# Nanobody substitutions at a loop-rich site on TsaE

The target was TsaE from Eubacteriales, a protein involved in making the tRNA modification threonylcarbamoyladenosine. The site consisted mostly of loops, bordered by helices, and mixed charged side chains with hydrophobic ones.

Target sequence: MIGNNIGRNAKPDDVICLVGDLGVGKTIITKGIAEALRINENITSPTFTIVNEYEGVNLNLYHFDTYRIVDENEMWEIGFEEYLYKKGICVIEWADTIKNLIPKNSIWIYIEKDLSKGEEYRKITIEN

Starting nanobody: EVQLVESGGGLVQAGGSLRLSCVASGITLEGFKLAWYRQPPGNERDWVATIYESRTSYADSVKGRFTVSRDNAKNTLYLQMNSLEPEDTATYYCWDYGRQIWGQGTLVTVSS

The two are predicted to dock like this:
């Protein structure tokens, strides 16, 4: 639900940072964004390729998974800076690993489990 | 209970060495991306070093002086700090990216 809301309100060059542990639901949020952008492709985390590009009706989606990044300079090899200005929306899983490269006006979404409240419970904190 | 516990901090003179340890309980460190951060007095936490699989990366300020390593059998992350300088004074924290958990920190004070 929150992913769809983000996608409906998305503007060119928006950067959405998703932070949370393994299996917390980061890619599910990305799928909601993609649905709002009218993207018909299956959304999968680009764990190996680091970035996947998806064409939407009005905005393209650039979906990043930076978990395997150890040195921020690896992002320059894939042209990360260009994606920030391609007039699409960047959705970055594990964005805290490249925090120094993230624009200051980006949206940060923290997703936490609390097993005492059930396996499906998620606490979501949004920072602008 | 899941926790990360740092140790090995203390007072050391400039030019000296320390080895920090971060012992995990309730979780296994093998296969996870781990880091050391430090927080100088009155400042924000700064990234120091990262290790994932066999790859490591270091902040420019510590390259050549610090070495991050891991002993999976002991479920422990290490930071070997050599040629310490007064500006290395900070509370050092270990961090598990995959699980998003911090240790409690260990204080390192480098005196001139």
């Amino acid at each position: 639900m929150i992913g769809n809301n983000i996608g409906r309100n998305a503007k060119p060059d928006d950067v959405i940072c998703l932070v949370g542990d393994l299996g917390v639901g980061k890619t599910i949020i990305t799928k909601g964004i993609a649905e709002a952008l009218r993207i018909n492709e299956n959304i999968t985390s680009p764990t190996f390729t680091i970035v996947n590009e998806y064409e939407g009706v009005n905005l393209n989606l650039y979906h990043f998974d930076t978990y395997r990044i150890v040195d921020e300079n690896e992002m320059w090899e894939i042209g990360f800076e260009e994606y920030l200005y391609k007039k699409g929306i960047c959705v970055i899983e594990w964005a805290d690993t490249i925090k120094n490269l993230i624009p200051k006006n980006s949206i940060w979404i923290y997703i936490e489990k609390d097993l005492s409240k059930g396996e499906e419970y998620r606490k979501i904190t949004i920072e602008n | 209970e899941v926790q990360l516990v740092e140790s090995g901090g203390g007072l050391v003179q400039a030019g000296g060495s320390l080895r920090l340890s971060c012992v995990a309980s309730g979780i296994t460190l093998e296969g996870f991306k781990l880091a050391w951060y430090r927080q100088p007095p009155g400042n924000e936490r700064d990234w120091v070093a990262t290790i994932y699989e066999s790859r490591t990366s270091y902040a420019d300020s510590v390259k050549g002086r610090f070495t991050v390593s891991r002993d999976n059998a002991k479920n422990t992350l290490y930071l070997q700090m050599n040629s310490l300088e007064p500006e290395d004074t900070a509370t050092y924290y270990c961090w598990d990216y995959g699980r998003q958990i911090w240790g409690q920190g260990t204080l390192v004070t480098v005196s001139s």

Every structure, and the effect of every substitution, was inferred from computer predictions rather than measured. Residues are numbered sequentially along each chain, without an antibody numbering scheme, and "position" always refers to the binder.

In the starting model, binder CDR1 met target L22 and Y67, CDR2 lay along target Y67 to E74, and CDR3 reached target G20 to L22, D96 and T97. Each round modified the baseline, the best design so far.

## The CDRs and the surface around target Y67

Round 1 changed S to K at position 57 and G to A at position 98, which was predicted to be neutral. The lysine added a salt bridge to target D71, and the alanine's methyl group rested against target Y67. Binder F32 and T50 lost their packing on target L22 and V70, perhaps offsetting these gains, and the baseline stayed.

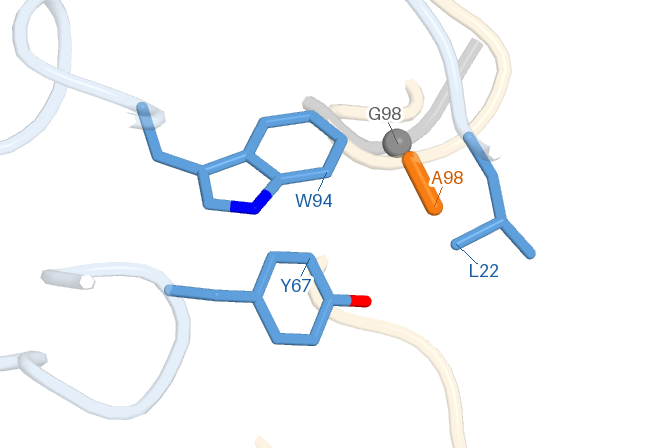
G to A at position 98 near target L22, Y67 and W94, with the old side chain gray, the new one orange and target residues blue. Each close-up shows one of several predicted models, with close polar atoms joined by dashes; the discussion ignores those that don't recur across predictions.

Round 2 combined G to I at position 31, G to R at 98 and Q to K at 100, and was predicted to be strongly deleterious. No reliable binding pose emerged. The backbone at position 98 had hydrogen-bonded to target L22, so arginine may have been too bulky there.

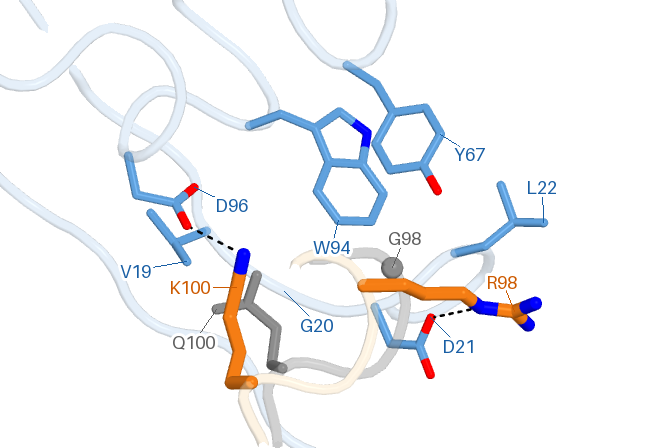
G to R at position 98 and Q to K at 100, near target D21, L22 and D96.

With K to T at position 33 and S to M at 57, round 3 was expected to give a much weaker binder. The complex could not be modelled confidently. Binder K33 had hydrogen-bonded to the backbone of target Y67 and I69, a reach that the shorter threonine probably lacked.

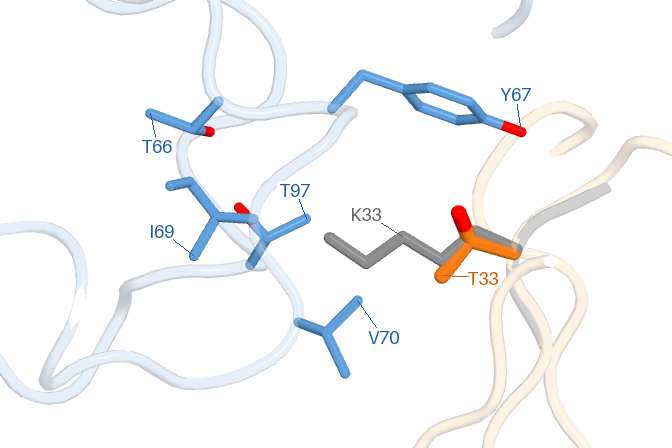
K to T at position 33, overlaid on the baseline pose near target Y67 and I69.

In round 4, Y to N at position 52 and Q to R at 100 made the modelled interface deteriorate. The arginine turned a hydrogen bond with target D96 into a salt bridge. The asparagine bonded to the backbone of target Y67 but gave up the tyrosine's packing on target Y67, R68 and V70, plausibly the greater cost.

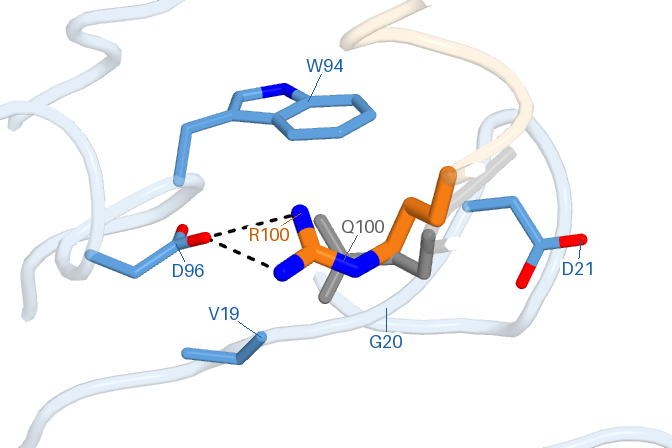
Q to R at position 100, near target G20, D21 and D96.

Round 5 paired G to A at position 98 with Q to R at 100, and the modelled interface improved. In CDR3, the alanine packed against target Y67 while preserving the backbone bond to target L22, and the arginine paired with acidic target D96. Although binder F32 loosened from target L22, both substitutions entered the baseline.

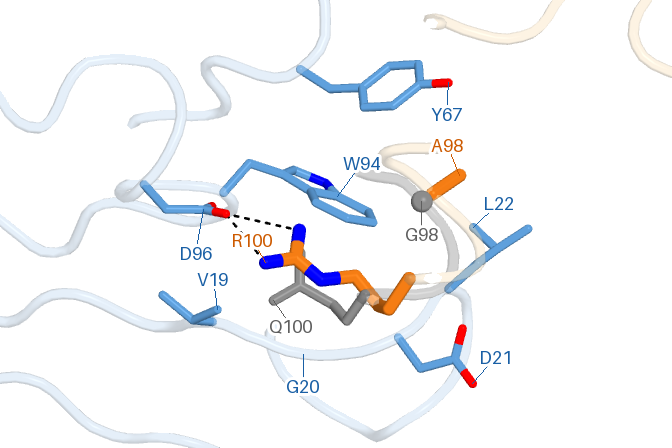
G to A at position 98 and Q to R at 100, near target L22, Y67 and D96.

## The flanks, from target L22 to E74

Round 6 introduced F to Q at position 32, S to G at 57 and Y to F at 97, and was predicted to be deleterious. Glycine surrendered the serine's hold on target V70 and D71, and phenylalanine only grazed target T97, where tyrosine had packed. Binder A98 also lost its backbone bond to target L22.

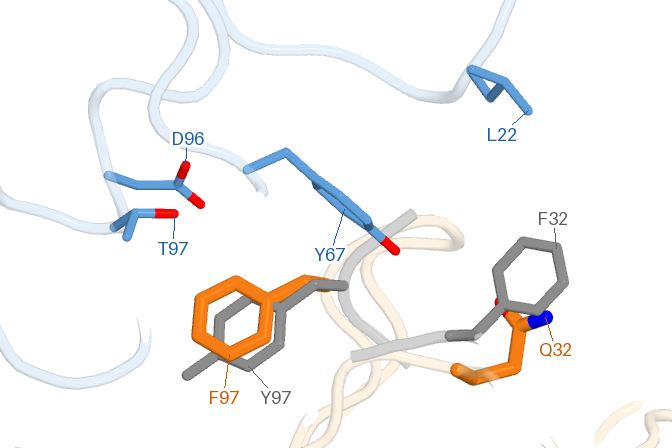
F to Q at position 32 and Y to F at 97, near target L22, Y67 and T97.

Y to F at position 97, A to Q at 98 and R to S at 99 made the modelled interface deteriorate sharply in round 7. Phenylalanine still packed on target T97, and position 99 remained peripheral. The glutamine, however, lay against target D21, without the alanine's contacts to target L22 and Y67, suggesting that it fitted poorly.

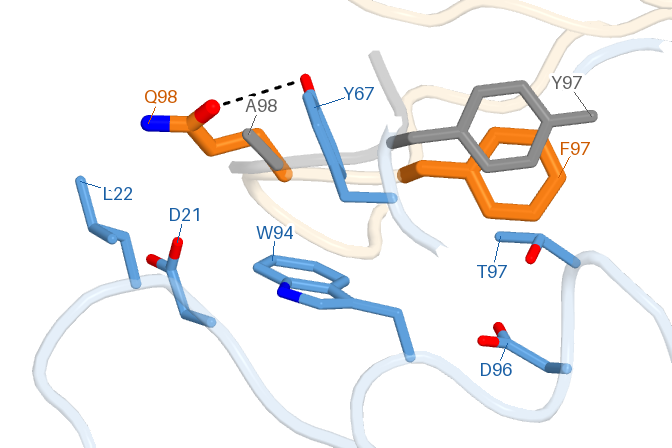
Y to F at position 97 and A to Q at 98, near target D21, L22, Y67 and T97.

Round 8, R to L at position 55 with R to Y at 99, was expected to yield a far weaker binder. Leucine kept the packing on target V70 but could replace neither the arginine's salt bridge to target E74 nor its hydrogen bond to the backbone of target R68. Position 99 still only brushed target D21.

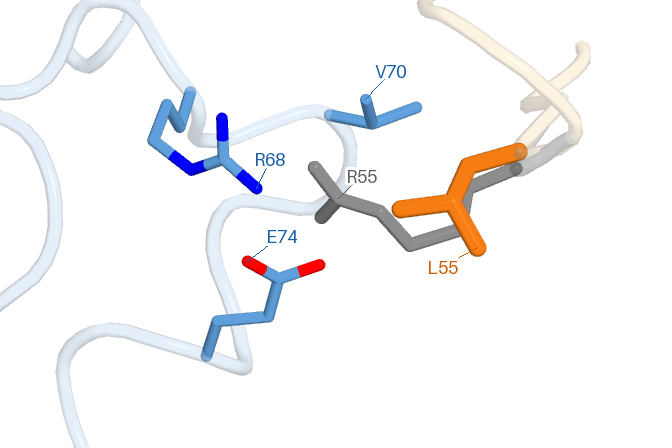
R to L at position 55, near target R68, V70 and E74.

In round 9, F to L at position 32 and R to N at 100 were predicted to be strongly deleterious. Leucine made no lasting contact, and the short, neutral asparagine lost the salt bridge to target D96. New contacts from binder Y97 to target Y67 and W94 apparently did not compensate.

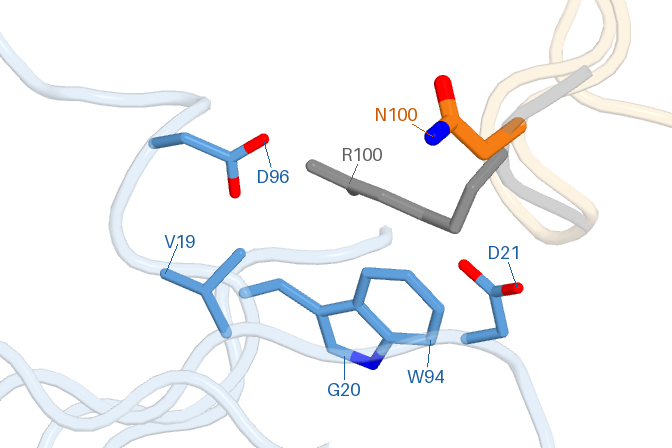
R to N at position 100, near target D21 and D96.

Round 10 brought Y to I at position 52, S to K at 57 and R to S at 100, and was expected to give a stronger binder. Isoleucine retained packing on target Y67 and R68, unlike the earlier asparagine, and lysine formed a salt bridge with target D71. Serine traded the bridge to target D96 for a hydrogen bond to target D21, while binder F32 returned to target L22. No substitution could be credited alone, and all three joined the baseline.

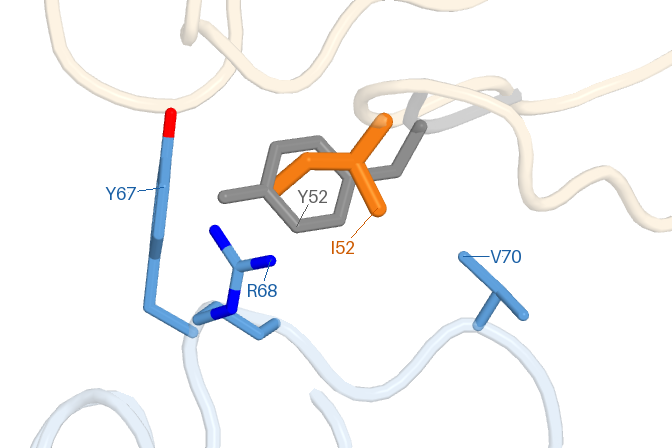
Y to I at position 52, near target Y67, R68 and V70.

## Target R68, D21 and their neighbors

The substitutions F to L at position 32 and E to R at 53 caused a large deterioration of the modelled interface in round 11. Leucine lost the phenylalanine's packing on target L22. In CDR2, the glutamate's salt bridge with target R68 gave way to neighboring positive charges, which probably repelled each other.

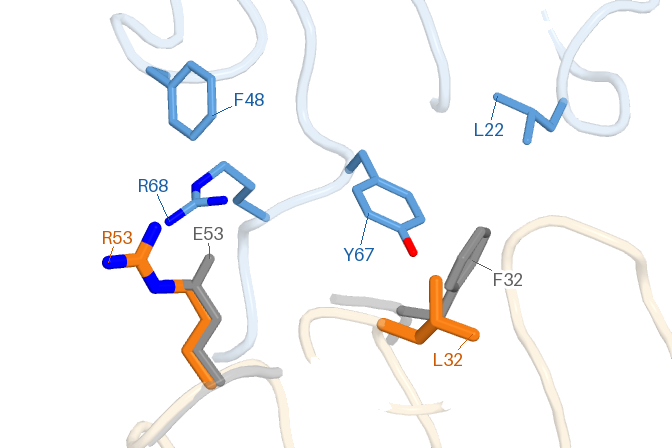
F to L at position 32 and E to R at 53, near target L22 and R68.

Round 12 changed K to Q at position 33 and I to F at 52, and was predicted to be highly deleterious. There was no dependable pose to inspect. Since position 52 had accommodated an aromatic tyrosine before, losing the lysine's bonds to the target backbone seemed the likelier cause.

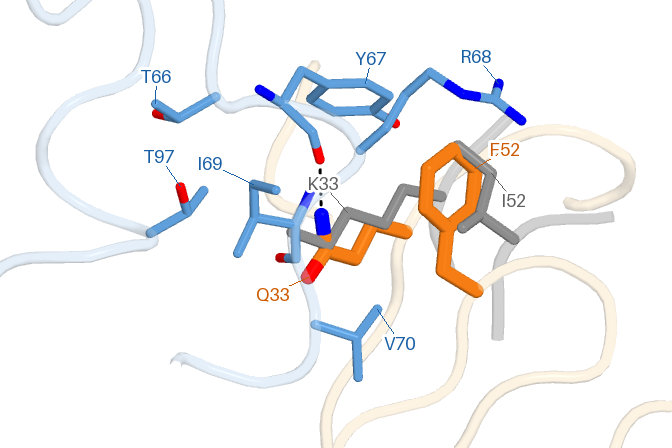
K to Q at position 33 and I to F at 52, near target Y67, R68 and I69.

A much weaker binder was expected from round 13, which carried F to L at position 32 and S to E at 100. Leucine again failed to pack on target L22. Glutamate replaced the serine's hydrogen bond with a negative charge beside target D21, a likely source of repulsion.

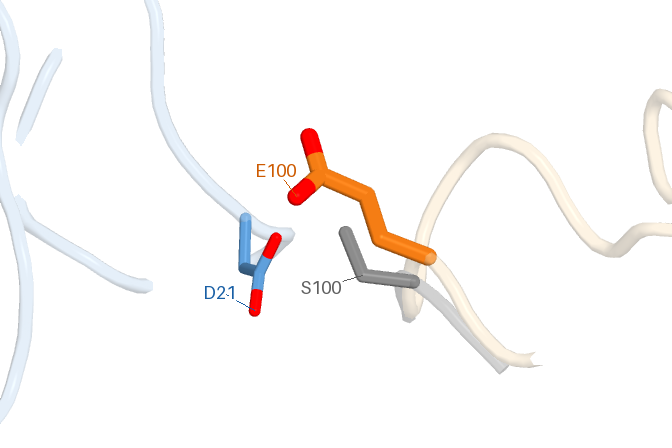
S to E at position 100, beside target D21.

Round 14 combined K to F at position 33, T to V at 50 and Y to K at 97, and was predicted to be severely deleterious. The binder found no convincing placement. Positions 50 and 97 had made only faint contact, which cast suspicion on position 33, where a phenylalanine side chain could not hydrogen-bond to the target backbone.

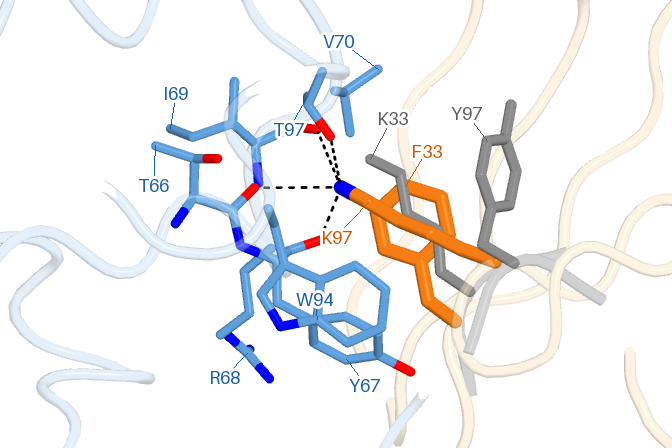
K to F at position 33 and Y to K at 97, near target Y67, I69 and W94.

## Target V70, D71 and the surface facing CDR3

Round 15 reverted K to S at position 57 and A to G at 98, and the modelled interface deteriorated greatly. The salt bridge to target D71 and the methyl contact with target Y67 both vanished. Adding this same lysine and alanine had been neutral in round 1, so their value apparently depended on the surrounding sequence.

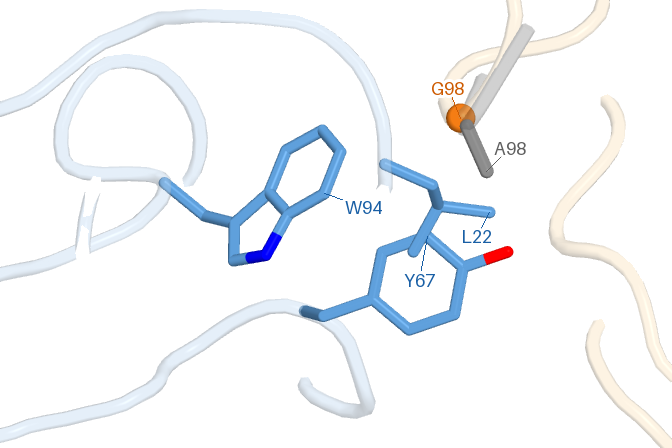
A to G at position 98, near target L22, Y67 and W94.

I to L at position 52 and A to V at 98, in round 16, were predicted to be strongly deleterious. Despite their modest chemistry, they left no trustworthy pose. Branched valine may have crowded target L22 and Y67, although the reshaped side chain at position 52 could also have contributed.

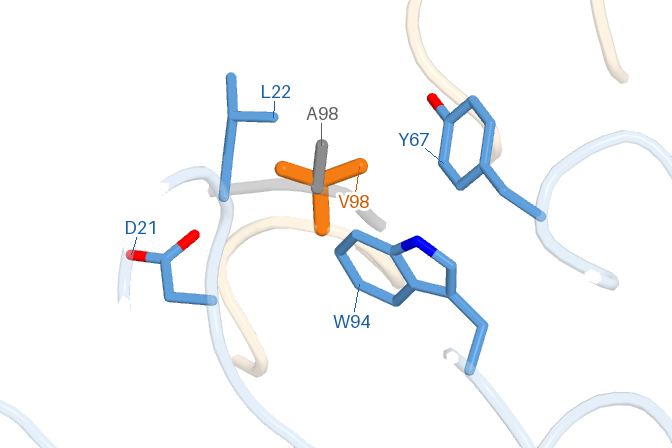
A to V at position 98, near target L22, Y67 and W94.

Round 17 made T to L at position 50, R to Q at 55 and S to K at 100, and a far weaker binder was expected. Leucine packed on target V70, and lysine exchanged the bond to target D21 for a salt bridge to target D96. Glutamine lost the arginine's links to target E74 and the R68 backbone, echoing round 8.

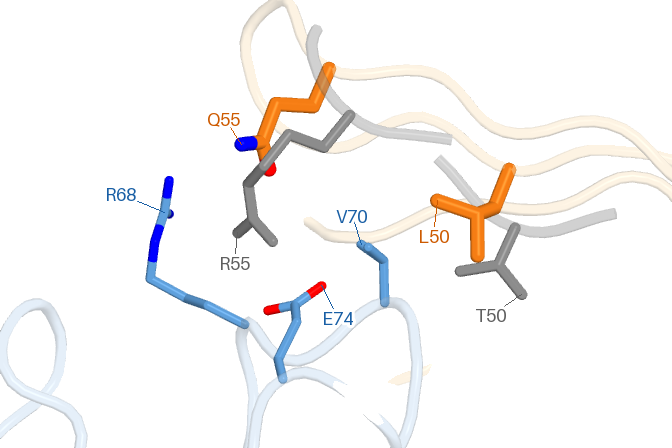
T to L at position 50 and R to Q at 55, near target R68, V70 and E74.

With E to S at position 53 and S to G at 100, the modelled interface deteriorated in round 18. Serine offered target R68 a hydrogen bond in place of a salt bridge, and glycine had no hydroxyl for target D21. Binder F32 also slipped off target L22.

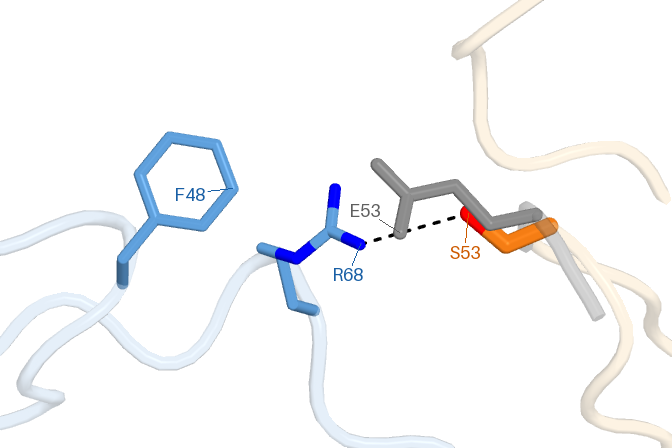
E to S at position 53, near target F48 and R68.

Round 19 introduced K to N at position 33, K to H at 57 and A to N at 98, and was predicted to be highly deleterious. No pose was credible, so the cause remained uncertain. The substitutions removed the lysines that had engaged the target backbone and target D71, and enlarged the residue beside target Y67.

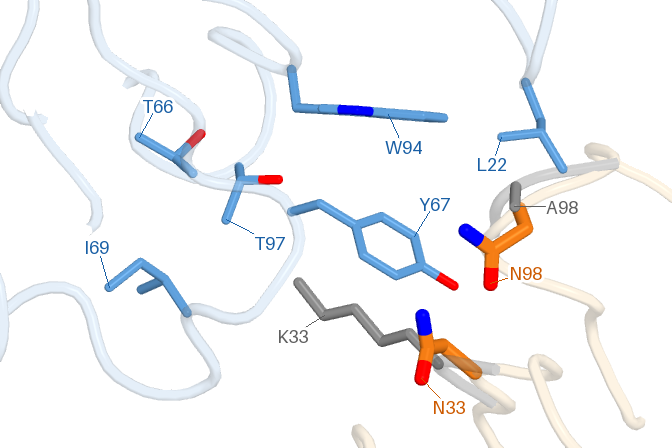
K to N at position 33 and A to N at 98, overlaid on the baseline pose near target L22, Y67 and I69.

## What the target wants from a binder

The best design came from round 10 and differed from the start by I52, K57, A98 and S100. It was expected to be a much stronger binder, though its modelled interface carried only moderate confidence.

Final nanobody: EVQLVESGGGLVQAGGSLRLSCVASGITLEGFKLAWYRQPPGNERDWVATIIESRTKYADSVKGRFTVSRDNAKNTLYLQMNSLEPEDTATYYCWDYARSIWGQGTLVTVSS

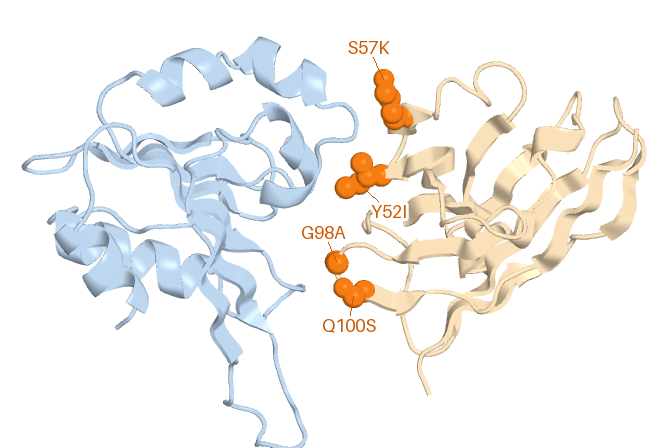
The final complex, with the target pale blue, the binder pale orange and side chains that differ from the start as orange spheres.

Because substitutions always came in groups, the preferences at single positions were inferences. In CDR1, the predictions favored phenylalanine at position 32 against target L22, and lysine at 33 to reach the backbone of target Y67 and I69. Every variant lacking that lysine also lacked a reliable pose.

In CDR2, they favored hydrophobic packing from position 52, with isoleucine in the best design, and complementary charges: glutamate at 53 for target R68, arginine at 55 for target E74 and lysine at 57 for target D71. In CDR3, they favored alanine at 98, its backbone bonded to target L22, and serine at 100 for target D21, with arginine for target D96 an earlier alternative.

The predictions argued against anything larger than alanine at position 98, leucine at 32, neutral replacements at 55, a positive charge at 53 and a negative charge at 100.